Designing a minibinder against a bacterial DUF2203 protein

The target is a bacterial protein containing a DUF2203 domain. The sequence used, possibly one domain of a longer protein, is: MTIETKYFTPLEACNTLPLVKKIVKDILDTSREMKLLADDFGVKDINNNPRLRKMADEINGFISELEEIGCFYKDWNFTIGLVDFPAVIDNREVMLCWKSDEDDIKFYHDIDSGYSGRKPIPEEYLNS

The binder is a helical miniprotein of 94 residues, starting as: EIKVEDLKDKVFEEMPEILNQNHPIAFFVFRSYLEEAFEEYSEIDEDFGSLFQRYDKKLERIIESPNPEEALKKLIETFLKELDELAEKYEEKQ

The site on the target includes helical surface around Met34, Lys35 and Ile59, and loops spanning Gly42 to Asn47, Lys74 to Phe78 and Ile111 to Ser116. The structures here are predicted and the binding outcomes are computed from them, so nothing is measured. Each trial makes its swaps in the running best, initially the starting design, and is compared with it.

Is the I63N variant expected to keep, gain or lose binding to the target?

Result: Likely to gain binding. In the binder's third helix, Ile63 only rests against the target's Asp75. Asn63 keeps that contact, reaches Leu82, and hydrogen bonds to Asp75 and the backbone of Trp76. An amide probably suits these polar groups better than a hydrocarbon does. I63N is carried forward.

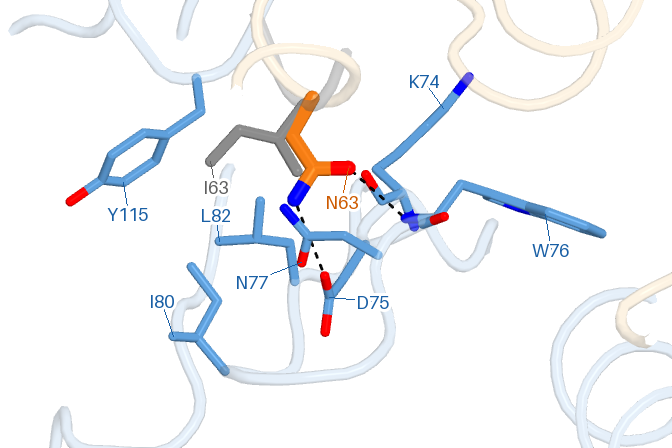
I63N near the target's Asp75, Trp76 and Leu82, with the old side chain gray, the new one orange and target residues blue. In every panel, a dashed line is a polar contact in that particular model; the text goes by what most predictions agree on, which may be fewer bonds.

Would R31L + L59M hurt how this binder sticks to the target?

Result: Yes, it is predicted to hurt. Arg31, in the binder's second helix, forms a salt bridge with the target's Asp39, though it also lies near the like-charged Lys35. Leu31 finds no steady partner. Binder position 59 grazes the target's Asn77 with either side chain. The lost bridge is a plausible cause, but neither swap is tested alone.

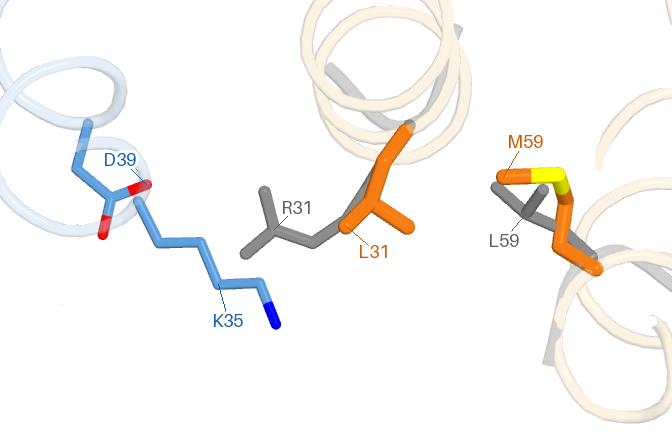
R31L + L59M, with the target's Lys35 and Asp39.

Where is the F28L variant predicted to land relative to the running best?

Result: Below it. Phe28, in the binder's second helix, lies against the target's Ser31, Met34, Lys35 and Phe78. Leucine keeps Met34 and Lys35 and adds Ala38, but lets go of the others. The smaller side chain seems unable to span the surface the ring covers.

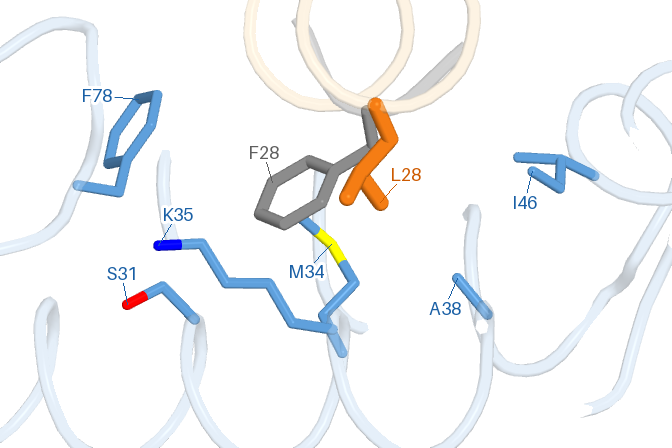
F28L among the target's Ser31, Met34, Lys35, Ala38 and Phe78.

Which prediction fits P68Q: stronger binder, weaker binder or no change?

Result: Weaker binder. Pro68, in the binder's fourth helix, touches the target's Lys74 and Trp76. Glutamine keeps both and hydrogen bonds to the side chain and backbone of Lys74. However, the binder shifts, and its His23 loses a hydrogen bond to the target's Asp57. That rearrangement may outweigh the local gain.

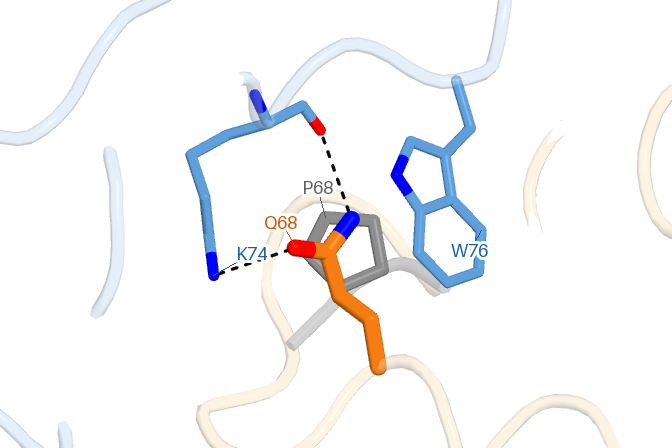
P68Q beside the target's Lys74 and Trp76.

Following E36D + E64Y, how does predicted binding compare with the running best?

Result: It is far worse. Glu36, in the binder's second helix, hydrogen bonds to the backbone of the target's Val43, while the shorter aspartate makes no lasting contact. In the third helix, Glu64 skims the target's Gly114 and Ser116, whereas tyrosine settles against Tyr115. Lost reach, added bulk or both could be responsible.

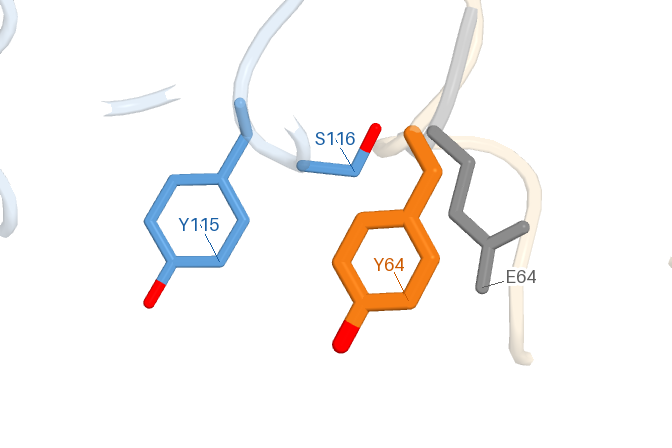
E64Y with the target's Tyr115 and Ser116.

Should we expect E14Q + F27A to keep, gain or lose binding?

Result: Likely to gain it. In the binder's first helix, Glu14 leans on the target's Lys44, whereas Gln14 hydrogen bonds to Asp45 and the backbone of Ile46. A neutral amide can donate hydrogen bonds and is not repelled by aspartate. In the second helix, trimming Phe27 to alanine gives up the target's Asn77 but retains Phe78. The credit cannot be divided, and both swaps are carried forward.

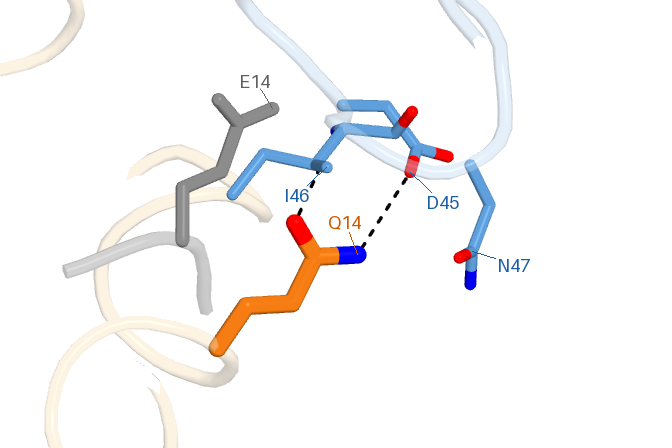
E14Q with the target's Asp45, Ile46 and Asn47, the old binder laid onto the new pose.

Would N22S + P68Q weaken the binder's hold on the target?

Result: No, it is predicted to help. In a binder loop, Asn22 only brushes the target's Trp76, while Ser22 hydrogen bonds to Asn60. Gln68 again bonds to the target's Lys74, and binder His23 again loses Asp57. P68Q alone was unfavorable earlier, so the difference may lie in Ser22, the intervening E14Q + F27A, or their combination. Both swaps join the running best.

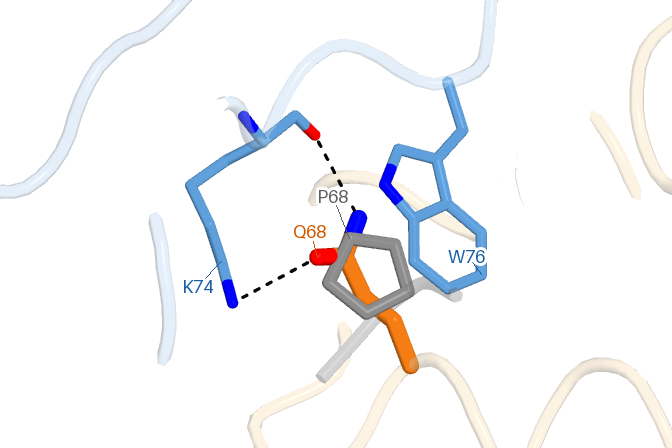
P68Q with the target's Lys74 and Trp76.

Where do the predictions place F28L + Y33V relative to the running best?

Result: Far below it. Leucine at binder position 28 holds the target's Met34 and Phe78 but loses Lys35. Further along the helix, Tyr33 has only a faint contact with the target's Val43, and valine has nothing steady. The salt bridge from binder Lys10 to target Asp45 also disappears. The outcome agrees with the earlier F28L trial, though Y33V may contribute.

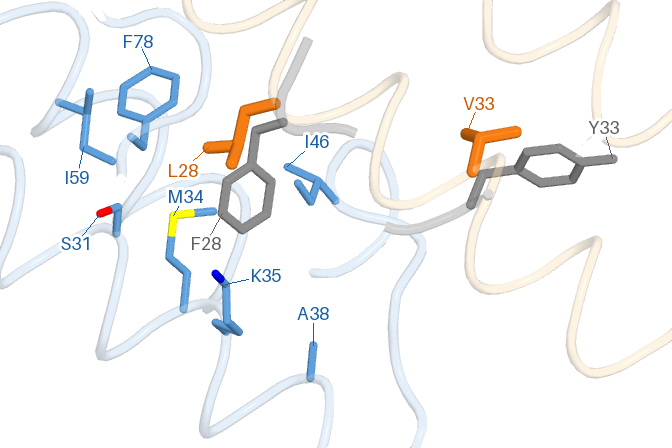
F28L + Y33V, with target residues including Met34, Lys35 and Phe78.

Is I18T + S32L predicted to give a stronger binder, a weaker binder or no change?

Result: A weaker binder. Threonine loses the light touch of binder Ile18, in the first helix, on the target's Ile46. In the second helix, Ser32 sits against the target's Val43, while leucine meets Lys35 and Ala38 instead. The Lys10 bridge is lost as well. Extra bulk may unsettle the Val43 loop, but the swaps are not separated.

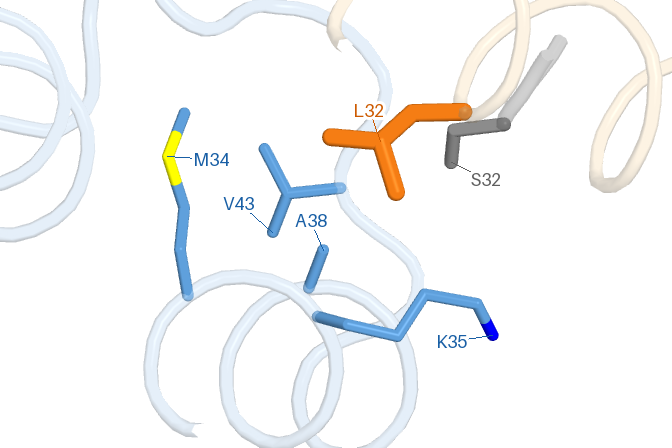
S32L near the target's Lys35, Ala38 and Val43.

After E35R + E64K, how is the binder expected to compare with the running best?

Result: It is expected to bind worse. Glu35, in the binder's second helix, forms a salt bridge with the target's Lys35, despite nearby Asp39. Arginine replaces that attraction with a meeting of positive charges, a likely cost. Binder position 64 touches the target's Ser116 before and after, so its share is unclear. The Lys10 bridge also goes.

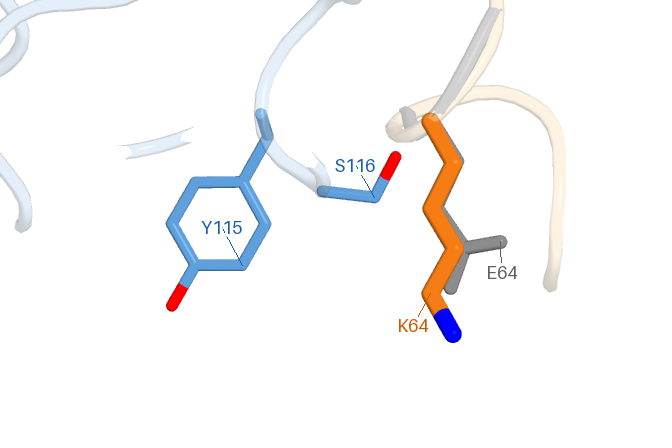
E64K beside the target's Tyr115 and Ser116.

Is E36M + P66T likely to keep, gain or lose binding?

Result: Likely to lose binding. Methionine keeps binder Glu36's contact with the target's Gly42 and adds Val43. Threonine, like Pro66 in the loop before the binder's fourth helix, lies on the target's Asp112 and Ser113. These local contacts do not explain the decline, although binder Gln14 loses its bond to the target's Ile46 backbone.

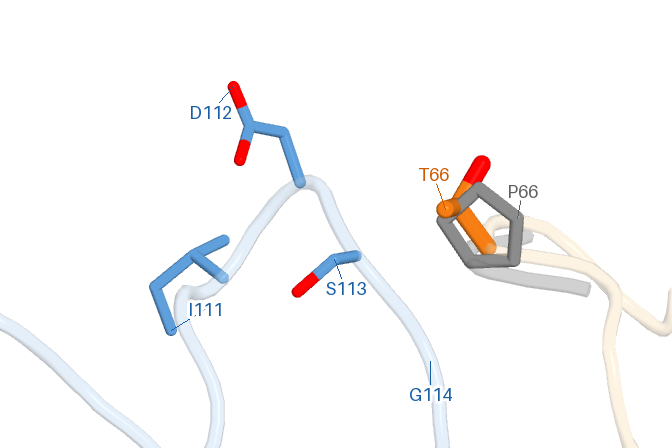
P66T against the target's Ile111 to Gly114.

Would N20K + S65A hurt binding to the target?

Result: No, little real effect is predicted. Position 20, in the binder's first helix, has no steady partner as either residue. In a binder loop, alanine gives up only Ser65's glancing contact with the target's Gly114. Both positions appear peripheral, and the running best stays unchanged.

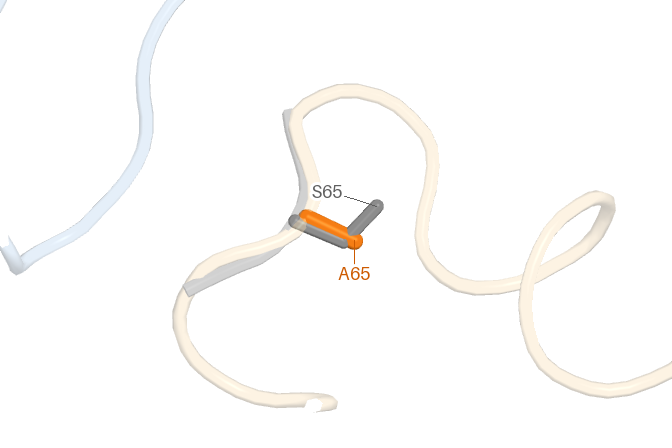
S65A, with no target residue close enough to be drawn.

Where is E17L expected to land relative to the running best?

Result: Below it. Leucine sits more fully against the target's Asn47 than Glu17 does from the binder's first helix. Yet in the binder nearby, Asp9 leaves the target's Lys44 and Lys10 loses Asp45. A hydrophobic contact with a polar residue is probably poor compensation.

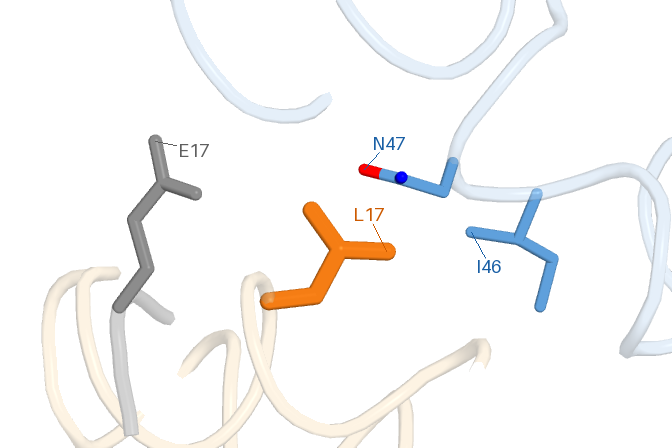
E17L with the target's Ile46 and Asn47, the old binder laid onto the new pose.

Which prediction fits F28V + V29I: stronger binder, weaker binder or no change?

Result: A much weaker binder. Valine at binder position 28 reaches only the target's Phe78, leaving Met34 and Lys35. Next door, isoleucine trades Val29's contact with the target's Val43 for Ile46, and the Lys10 bridge is lost again. Shrinking position 28 is a reasonable suspect, though V29I is not tested separately.

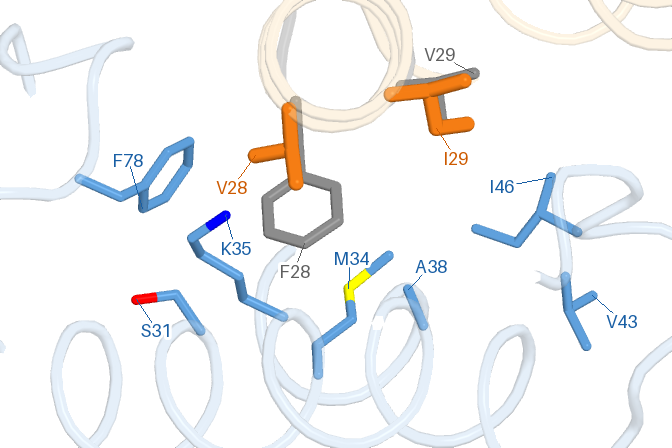
F28V + V29I, with target residues including Met34, Lys35, Val43, Ile46 and Phe78.

Following F28L alone on the present design, how does predicted binding compare?

Result: It is far worse than that of the running best. Leucine keeps the target's Met34 and Phe78 but loses Lys35, while the binder's Asp9, Lys10 and Val11 lose interactions with the target's Lys44 and Asp45. This swap suffices for a large drop. Leucine misses Phe78 in one setting and Lys35 in another, suggesting that the ring's breadth matters.

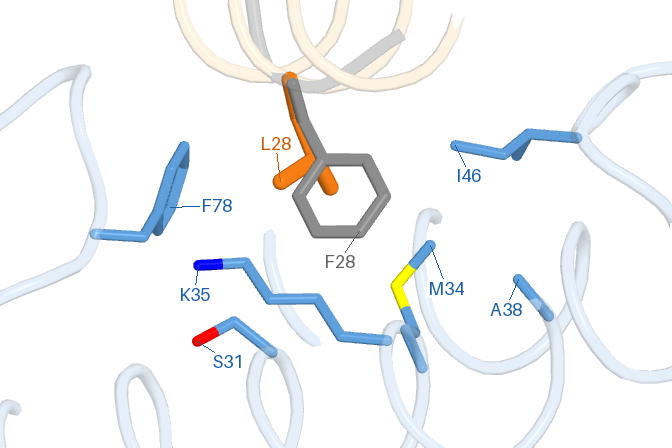
F28L with the target's Met34, Lys35 and Phe78.

Is R31G + P66G expected to keep, gain or lose binding?

Result: Likely to lose a great deal. Binder Arg31 now hydrogen bonds to the target's Asn77 and Trp76 backbone, and glycine removes these bonds. Gly66 only skims the target loop where proline rested on Asp112 and Ser113. New backbone bonds from binder positions 63 and 64 to that loop do not compensate. Either glycine could also loosen the binder's fold.

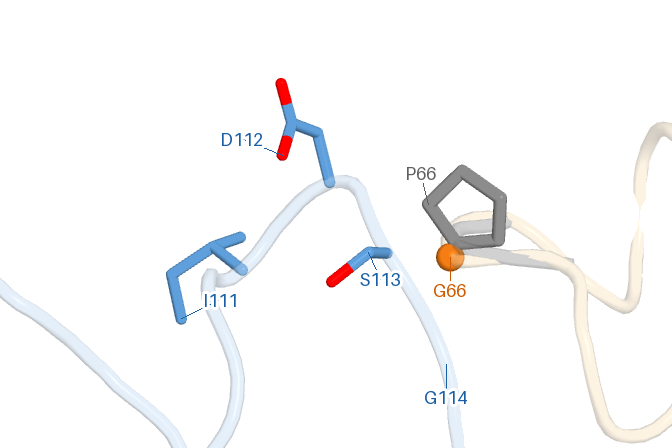
P66G beside the target's Ile111 to Gly114.

Would A27K + E64D hurt how the binder sticks to the target?

Result: Yes, it is predicted to hurt greatly. Lysine keeps binder Ala27's contact with the target's Trp76 and hydrogen bonds to Asn77, while the shorter Asp64 loses the target's Ser116. The binder changes position and its Lys10 bridge breaks. Crowding at position 27 is possible, but either swap could be responsible.

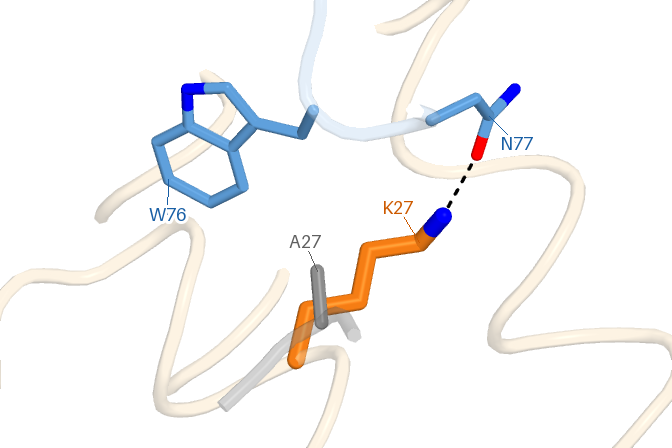
A27K near the target's Trp76 and Asn77.

The overall best design carries I63N + E14Q + F27A + N22S + P68Q. It is predicted to bind far better than the start, with a confidently modelled interface. Its sequence is: EIKVEDLKDKVFEQMPEILNQSHPIAAFVFRSYLEEAFEEYSEIDEDFGSLFQRYDKKLERINESPNQEEALKKLIETFLKELDELAEKYEEKQ

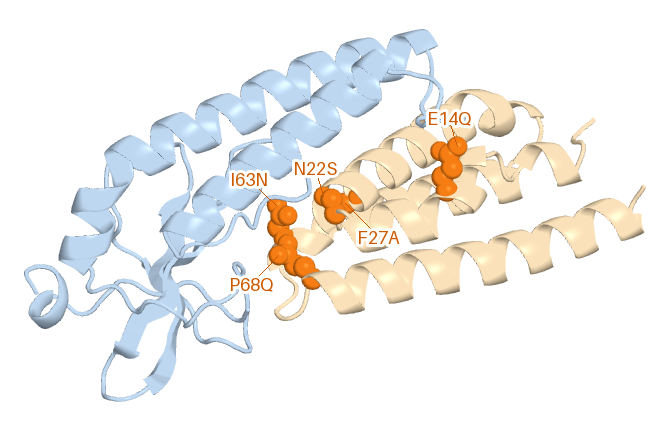
The final complex, with the target pale blue, the binder pale orange and side chains that differ from the start as orange spheres.

For this target, the predictions favor a hydrophobic center bordered by hydrogen bonds. The clearest preferences in the binder are a broad aromatic ring at position 28, spanning the target's Met34, Lys35 and Phe78, and asparagine at 63, bonding to Asp75 and the Trp76 backbone. Binder Pro24, Ile25 and Val29 supply further nonpolar contact.

Binder Gln14, Ser22 and Gln68 offer neutral polar groups to the target's Asp45, Asn60 and Lys74 respectively, with a small alanine at 27. These succeed only in pairs here, and Gln68 depends on its setting. With similarly shared evidence, the predictions favor keeping binder Arg31 for the target's Trp76 and Asn77, Glu35 opposite Lys35, long acidic side chains at 36 and 64, and proline at 66.

Above all, the predictions argue against shrinking binder Phe28. They also discourage leucine at 17 and changes that pull binder residues 9 to 11 from the target's Lys44 and Asp45, a loss seen in many weaker variants though not established as the cause. A new local contact is best judged together with what the rest of the interface gives up.